Client: My target is a Nocardia recombinase family protein: MSTRPIALGYLRRDVSGVSQVWDETQIRSLAKRFGYELAKTVTFGPDTAERMAKLVAAVRRAAAEAVFVPNVEHFDGGRVPAELVRLCDVTTISPEYTHARWAIPLGGPAPEPG

The starting antibody Fv is: VH: QVQLQESGPGLVKPSETLSLTCTVSGFSINPNLWHWVRQAPGKGLEWLGVIFNGGNTTYNTPFTSRLTISVDTSKNQFSLKLSSVTAADTAVYYCARGISGSFYHWGQGTLVTVSS VL: EIVLTQSPDFQSVTPKEKVTITCRASQSISDALHWYQQKPDQSPKLLIKHATRLQSGIPSRFSGSGSGTDFTLTINSLEAEDAATYYCQQSIEFPLTFGQGTKLEIK

Structure prediction before any mutation:
Amino acid sequence: MSTRPIALGYLRRDVSGVSQVWDETQIRSLAKRFGYELAKTVTFGPDTAERMAKLVAAVRRAAAEAVFVPNVEHFDGGRVPAELVRLCDVTTISPEYTHARWAIPLGGPAPEPG
Amino acid sequence: QVQLQESGPGLVKPSETLSLTCTVSGFSINPNLWHWVRQAPGKGLEWLGVIFNGGNTTYNTPFTSRLTISVDTSKNQFSLKLSSVTAADTAVYYCARGISGSFYHWGQGTLVTVSS
Amino acid sequence: EIVLTQSPDFQSVTPKEKVTITCRASQSISDALHWYQQKPDQSPKLLIKHATRLQSGIPSRFSGSGSGTDFTLTINSLEAEDAATYYCQQSIEFPLTFGQGTKLEIK
Repeated sequence: MSTRPIALGYLRRDVSGVSQVWDETQIRSLAKRFGYELAKTVTFGPDTAERMAKLVAAVRRAAAEAVFVPNVEHFDGGRVPAELVRLCDVTTISPEYTHARWAIPLGGPAPEPG
Repeated sequence: QVQLQESGPGLVKPSETLSLTCTVSGFSINPNLWHWVRQAPGKGLEWLGVIFNGGNTTYNTPFTSRLTISVDTSKNQFSLKLSSVTAADTAVYYCARGISGSFYHWGQGTLVTVSS
Repeated sequence: EIVLTQSPDFQSVTPKEKVTITCRASQSISDALHWYQQKPDQSPKLLIKHATRLQSGIPSRFSGSGSGTDFTLTINSLEAEDAATYYCQQSIEFPLTFGQGTKLEIK
């Protein structure tokens, strides 16, 4: 019986480009190495409407505690969206970094390093 | 399979520094978030602080001047130093892994007694 | 700093009965409330996360409810093994804080 927290992967196909298969492989590898049960990787194309709303819905359906992404460039504006990090941790692969979940008033993203 | 284990001296003299290490097995310490929590005998749980990946820390208010939490990624360990201890610092100390605000994994705890 | 106040501090209970423990926050914490069980000489164990979500491996007789400031942990049919101290914990803001604990004993 696994006690591992549930995670989702996330990427934009147009950001990954020719590296998409590699990015998906790295998401699976990192989730396993960091002690998560990866339920699936959500991928969106350049024409996908309401990408963040769809990702948020997937997080809720899976009861995911974390989203793994190749890097922050997969989010519009190159930043982790506040509506996502309020629901779960967001972990990047490059760099290996976790934007921690919390409900701090939204004048900015998750707490900054140093 | 995931294990956290605290280690360090069980007895510390007043005014000296309490030093503990938490060894993490079963997965990489980076990029997770690591907490220290303590419990005085017969008392409730008290959160001490957290270290984020990247080295930033946040400490509970009474401890901001005395507490240091650090990570050694090469040893898959994180540690606590609490300076200028008194009898009030006698407690069981727990390390814990934070996931989305809750503590999924806890060490077994180690009692540290502050006594002459 | 957010204060969590549990009620009752102590309760002596009969097996098979329904037990309710409350946690009240000094300000709204949305659903950022978690429940732990601690048996004597053991580490705390996560029971309920995010107010209502049962942790994997925890018996279904445990449930959580509430949001905002008022939260409840329910044990629907108490087992002897449920004798323990129970804590709530908030994660909406630092410093993270715990309730003072509720000790359940078996009559």

Where do they meet?

Consultant: The heavy chain (HC) covers target Phe34, Pro5 and the Tyr97–Thr98 strand. The light chain (LC) reaches target Arg101 and Trp102, and both contact target Glu65. Numbering is sequential along each chain, and residues without HC or LC are the target's. All structures and outcomes here are computed, with no experiment behind them.

Client: With that design as parent, what is the expected outcome of HC p.Pro31Val + LC p.His50Lys?

Consultant: Probably diminished binding. In the parent, HC Pro31 rests against Phe34, Glu96 and Tyr97, while LC His50 hydrogen-bonds to Glu65 and Arg101. The variant cannot be placed reliably, so its contacts and the cause remain uncertain.

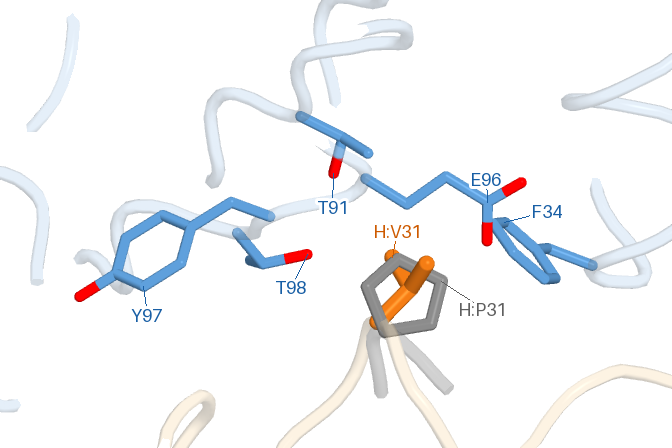
HC p.Pro31Val, old side chain gray and new orange, with target Phe34, Glu96, Tyr97 and Thr98 in blue. In every panel, a dashed line is a polar contact in that particular model; some don't hold up in repeat predictions, and the text doesn't count them.

Client: Is HC p.Ser100Arg + LC p.Ser91Thr bad news?

Consultant: Neither good nor bad for predicted binding, so the parent stays. HC Arg100 replaces serine's hydrogen bonds to Glu65 with a salt bridge and reaches the Leu87 backbone. LC position 91 remains peripheral, and LC Asp31 loses its salt bridge to Arg101. Gains and losses may cancel.

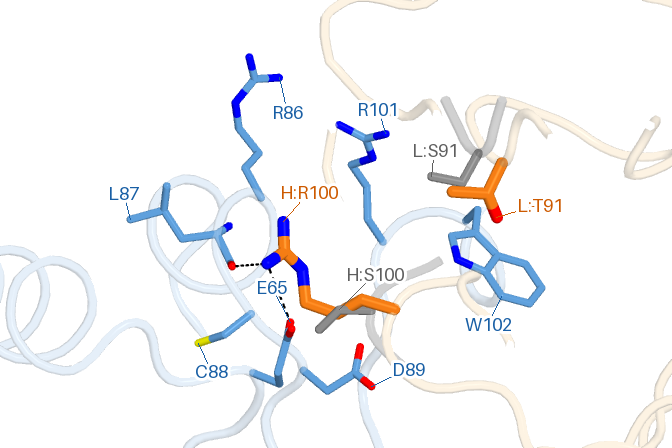
HC p.Ser100Arg + LC p.Ser91Thr with target Glu65, Leu87, Arg101 and Trp102.

Client: Does HC p.Asn30Gly + HC p.Phe52Asn help or hurt?

Consultant: It helps predicted binding greatly, and this becomes the parent. Both positions only graze the target, before and after. Elsewhere, HC Arg97 gains a hydrogen bond to the Gly35 backbone and HC Ile99 meets Tyr36, though HC Asn53 loses its bond to Thr98. The smaller residues may let the loops settle better.

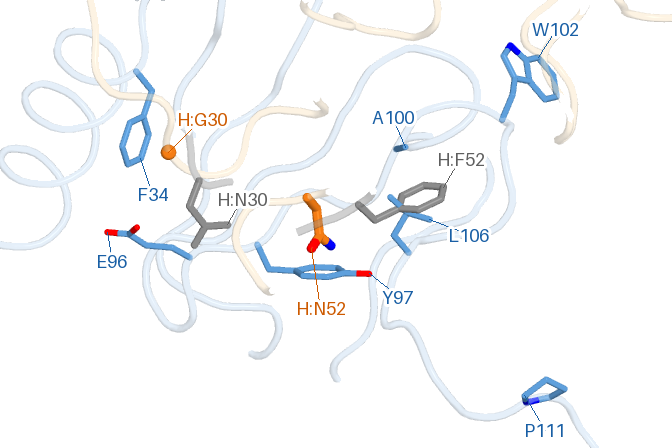
HC p.Asn30Gly + HC p.Phe52Asn with target Phe34, Glu96, Tyr97 and Ala100.

Client: What should I expect from HC p.Arg97Leu + HC p.Ser100Tyr?

Consultant: Probably much weaker binding. Leucine cannot reproduce the hydrogen bonds from HC Arg97 to the Phe34 and Gly35 backbone. HC Tyr100 finds new bonds to Arg86, Leu87 and Arg101, but LC His50 lets go of Arg101, and the additions apparently fail to compensate.

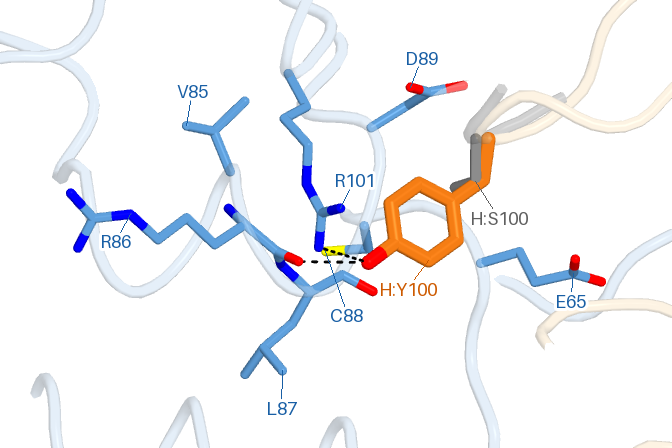
HC p.Ser100Tyr with target Glu65, Arg86, Leu87 and Arg101.

Client: Is HC p.Asn32Val + HC p.Tyr104Ala bad news?

Consultant: Yes, predicted binding falls. HC Val32 touches Tyr36 but lacks the amide that bonded to it and to the Phe34 backbone. Alanine removes the HC Tyr104 ring from Thr3, Pro5 and Glu65, along with its hydrogen bond to Glu65. Either swap could be responsible.

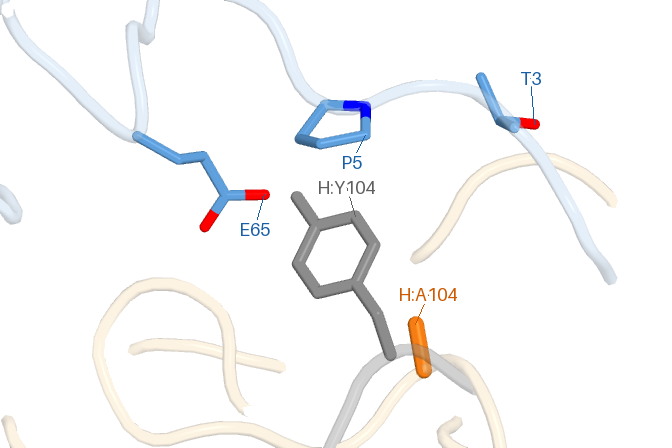
HC p.Tyr104Ala with target Thr3, Pro5 and Glu65.

Client: Does HC p.Asn32Ala + LC p.Asp31Ser help or hurt?

Consultant: It hurts badly in the prediction. HC Ala32 gives up the hydrogen bonds to Phe34 and Tyr36, and neutral LC Ser31 cannot keep aspartate's salt bridge to Arg101. Losing polar anchors on both chains may explain the size of the drop.

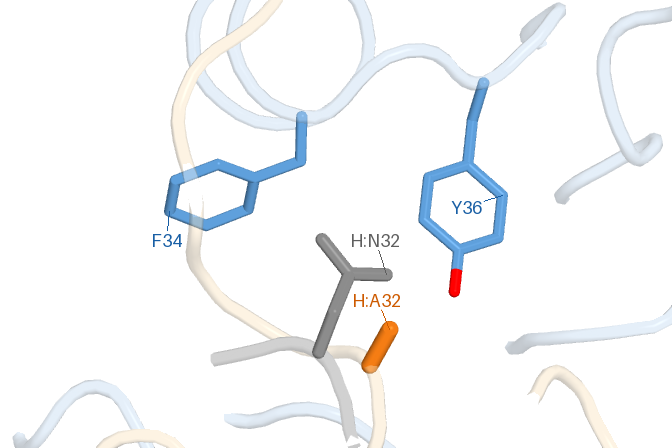
HC p.Asn32Ala with target Phe34 and Tyr36.

Client: What is expected of HC p.Tyr104His + LC p.Ile92Phe?

Consultant: Probably far weaker binding. HC His104 still touches Glu65 but loses tyrosine's hydrogen bond and its reach to Thr3 and Pro5. HC Ser100 and LC His50 also lose bonds to Glu65. LC Phe92 settles against Ala103, seemingly too little to offset that thinner network.

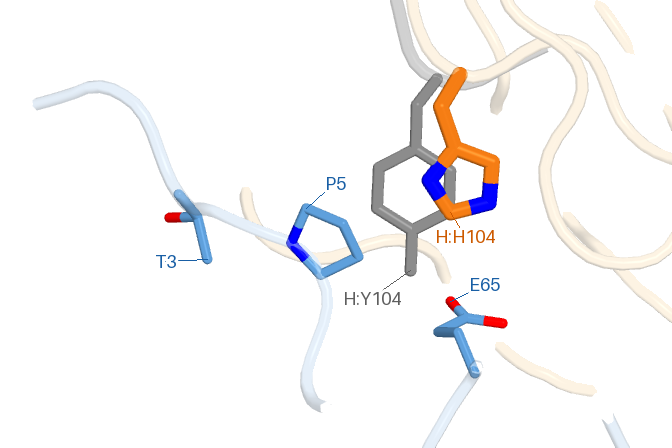
HC p.Tyr104His with target Thr3, Pro5 and Glu65.

Client: Is LC p.Ile92Leu + LC p.Phe94Tyr bad news?

Consultant: No, it's good news for predicted binding, and both swaps join the parent. LC Leu92 lies against Trp102, which isoleucine only brushed. LC Tyr94 meets Leu106, where phenylalanine had no lasting contact. Better coverage of this hydrophobic loop plausibly helps, though neither swap is isolated.

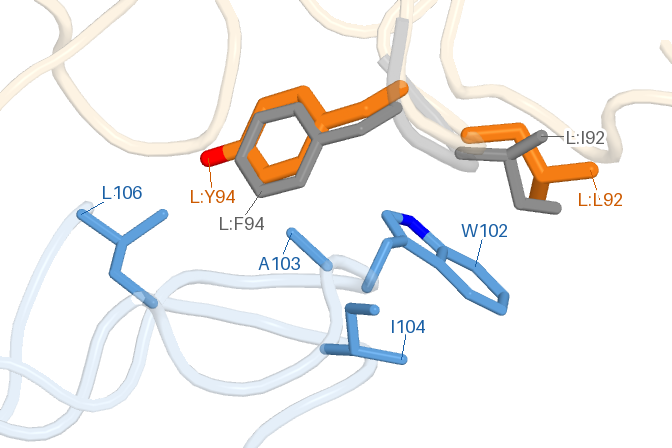
LC p.Ile92Leu + LC p.Phe94Tyr with target Trp102, Ala103 and Leu106.

Client: What is the likely outcome of HC p.Asn56Tyr + HC p.Arg97Tyr?

Consultant: Binding is expected to diminish. HC Tyr56 spreads over Tyr97, Leu106, Pro109 and Pro111, far beyond asparagine's reach. However, HC Tyr97 keeps only the Phe34 bond, dropping arginine's hold on Gly35 and Pro5. Added surface seems not to repay the lost anchoring.

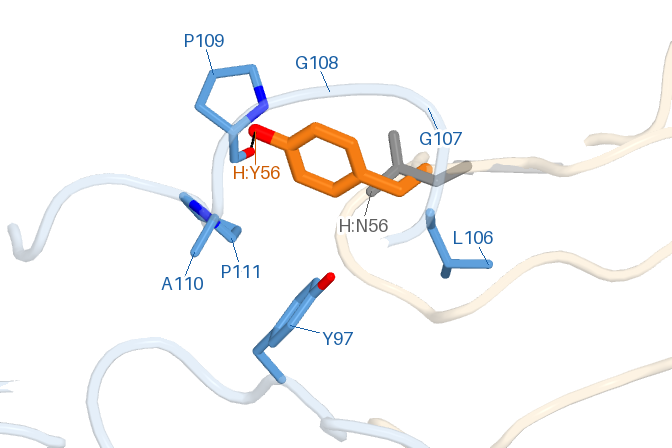
HC p.Asn56Tyr with target Tyr97, Leu106, Pro109 and Pro111.

Client: Is HC p.Pro31Gly + HC p.Ser100Asn bad news?

Consultant: Yes, modelled binding drops sharply. Glycine loses proline's fit against Phe34, Thr91 and Tyr97 and its backbone bond to Thr98, perhaps by loosening the loop. HC Asn100 still bonds to the Glu65 side chain, but no longer to its backbone.

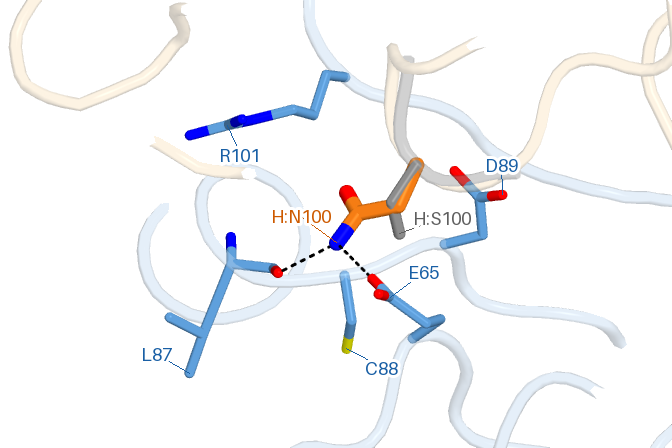
HC p.Ser100Asn with target Glu65, Leu87, Cys88 and Asp89.

Client: Does HC p.Ser100Leu + LC p.Ser30Ala help or hurt?

Consultant: It hurts predicted binding severely. HC Leu100 puts a nonpolar group against Glu65 and Asp89, where serine made hydrogen bonds, and LC Ala30 loses touch with Trp102. The binder also shifts, and HC Pro31 parts from Thr91, Tyr97 and Thr98.

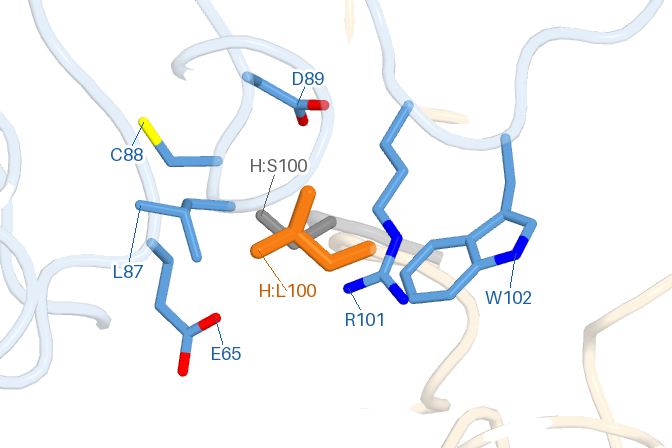
HC p.Ser100Leu with target Glu65, Cys88 and Asp89.

Client: What should I expect from HC p.Ser100Thr + LC p.Leu92Asp?

Consultant: Probably much poorer binding. HC Thr100 keeps a hydroxyl and a bond to Glu65, yet loses the bonds to Asp89. LC Asp92 abandons Trp102, whose ring presumably suits leucine better than a charge. This round cannot separate the two effects.

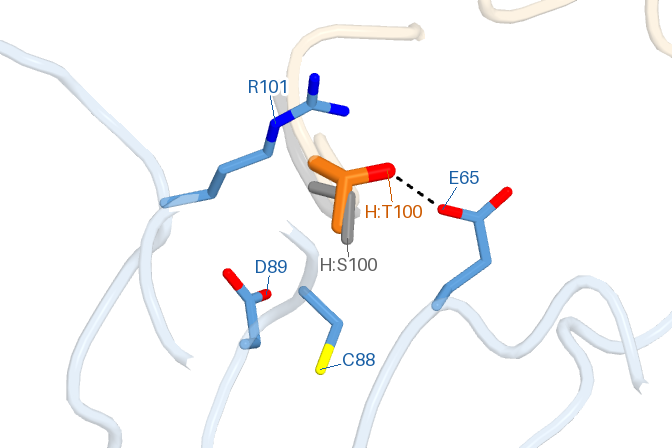
HC p.Ser100Thr with target Glu65, Cys88 and Asp89.

Client: Is HC p.Asn52Lys + HC p.Gly54Leu bad news?

Consultant: No, predicted binding improves, making this the parent. HC Lys52 only skims the target, as asparagine did, and HC position 54 stays out of steady contact. The benefit may be indirect: between them, HC Asn53 now leans on Tyr97 and regains its bond to the Thr98 backbone.

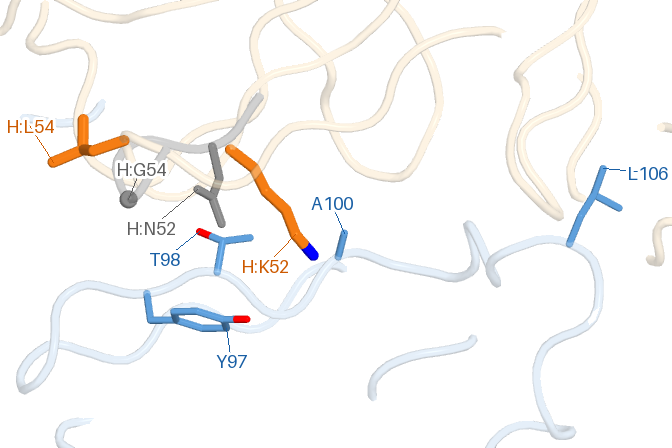
HC p.Asn52Lys + HC p.Gly54Leu with target Tyr97, Thr98 and Ala100.

Client: Does HC p.Asn32Gln + LC p.Glu93Gly help or hurt?

Consultant: Neither, by prediction, so the parent stands. HC Gln32 trades a hydrogen bond to Phe34 for packing against it, and LC Glu93 had little contact to lose. HC Arg97 slips from Pro5 and loses its Gly35 bond, suggesting those contacts are not always essential.

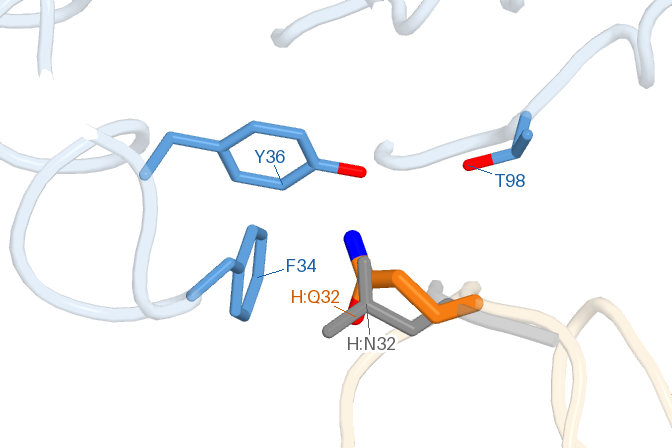
HC p.Asn32Gln with target Phe34, Tyr36 and Thr98.

Client: What is expected of HC p.Asn53Gln + HC p.Ser100Gly?

Consultant: Probably greatly diminished binding. The longer HC Gln53 stays on Tyr97 but misses the Thr98 backbone. HC Gly100, lacking a side chain, retains only a backbone bond to Asp89 and leaves Glu65 and Arg101.

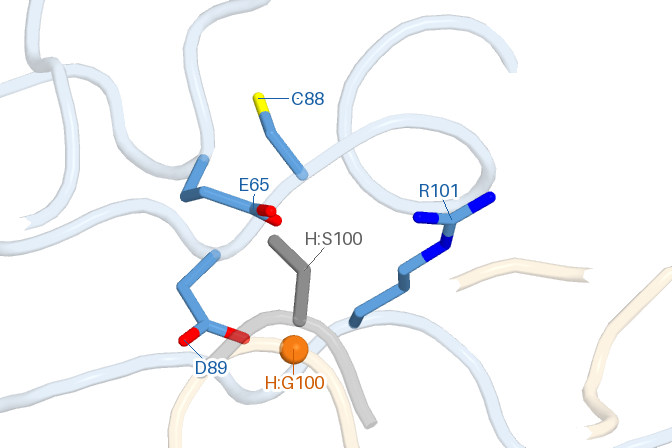
HC p.Ser100Gly with target Glu65, Asp89 and Arg101.

Client: Is HC p.Asn32Arg + LC p.His50Glu bad news?

Consultant: Yes, very bad for computed binding. LC Glu50 forms a salt bridge with Arg101 but puts negative charge beside Glu65, whereas histidine bonded to both. Bulky HC Arg32 presses against Phe34 and Tyr36 without asparagine's hydrogen bond, and HC Arg97 loses Pro5 and Gly35. Repulsion and crowding may both contribute.

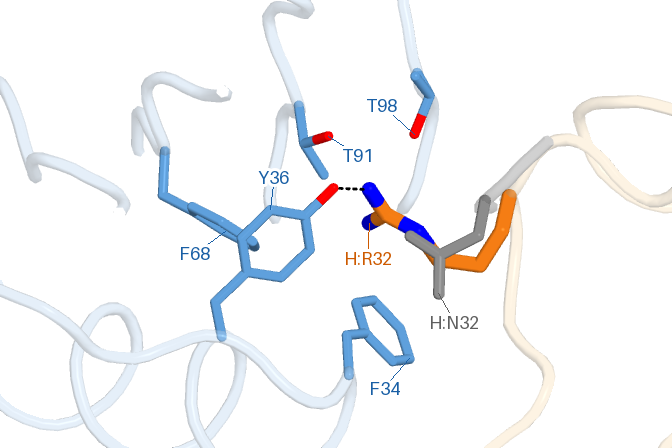
HC p.Asn32Arg with target Phe34, Tyr36 and Thr98.

Client: Does HC p.Tyr104Phe + LC p.Ser91Thr help or hurt?

Consultant: Neither, as modelled, and the parent is kept. HC Phe104 still covers Pro5 and Glu65 without the hydrogen bond, suggesting that the ring matters more than the hydroxyl. LC Thr91 loses serine's backbone bond to Ala103 at no evident net cost.

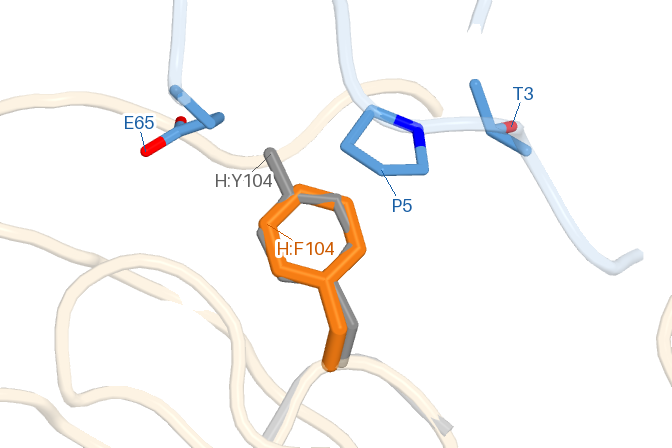
HC p.Tyr104Phe with target Thr3, Pro5 and Glu65.

Client: What is the expected outcome of HC p.Phe27Leu + HC p.Tyr104Thr?

Consultant: Probably far weaker binding. HC Leu27 merely brushes Arg33 and Phe34, where phenylalanine lay against Phe34 and Gly35. HC Thr104 falls short of Pro5 and Glu65. Neither smaller side chain appears to fill the space left by a ring.

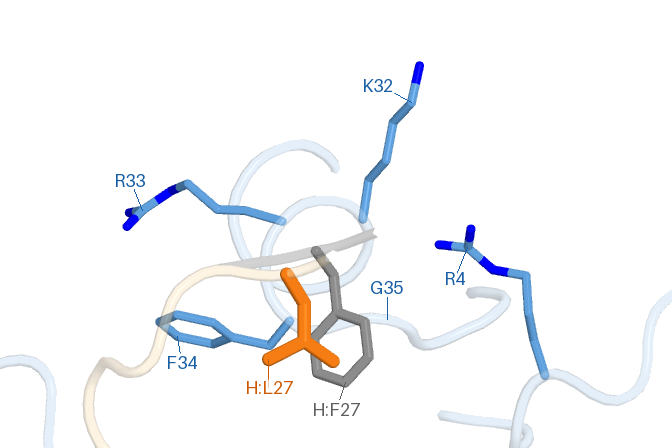
HC p.Phe27Leu with target Arg33, Phe34 and Gly35.

Client: Which design comes out best overall?

Consultant: The current parent, predicted to bind far better than the start: VH: QVQLQESGPGLVKPSETLSLTCTVSGFSIGPNLWHWVRQAPGKGLEWLGVIKNLGNTTYNTPFTSRLTISVDTSKNQFSLKLSSVTAADTAVYYCARGISGSFYHWGQGTLVTVSS VL: EIVLTQSPDFQSVTPKEKVTITCRASQSISDALHWYQQKPDQSPKLLIKHATRLQSGIPSRFSGSGSGTDFTLTINSLEAEDAATYYCQQSLEYPLTFGQGTKLEIK

Relative to the start, it carries HC p.Asn30Gly + HC p.Phe52Lys + HC p.Gly54Leu + LC p.Ile92Leu + LC p.Phe94Tyr, and its interface is modelled with confidence.

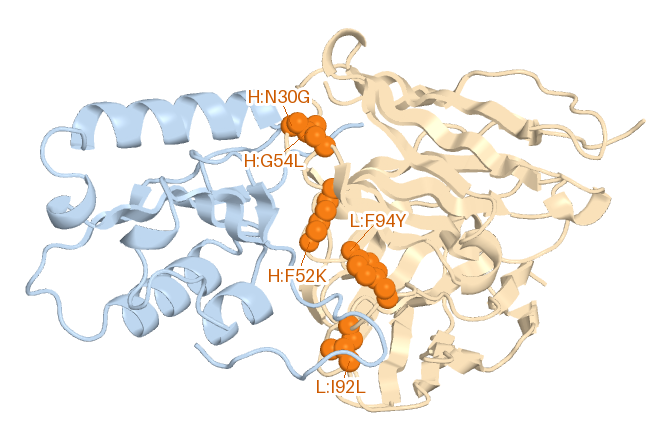
The whole final complex, target pale blue and binder pale orange, with side chains that differ from the start as orange spheres.

Client: So what does this target want from a binder?

Consultant: The predictions favor a polar network around Glu65, Asp89 and Arg101, supplied by HC Ser100 and LC His50, with salt bridges from LC Lys49 and LC Asp31. At HC position 100, only arginine appears in a variant that holds level, perhaps because it pairs with Glu65.

Around Pro5 and Phe34, they favor a large aromatic ring at HC position 104, either tyrosine or phenylalanine, plus HC Phe27 and HC Pro31. Exposed target backbone suits HC Arg97, HC Asn53 and HC Asn32, with glutamine tolerated at the last. The Trp102 loop suits LC Leu92 together with LC Tyr94.

The predicted gains come from positions that initially make little contact, while swaps within the established interface at best break even. Since swaps come in pairs, individual preferences remain inferences. Still, the predictions argue against negative charge beside Glu65, shrinking the contacting aromatic rings, and trading hydrogen bonds to the target's backbone for bulk.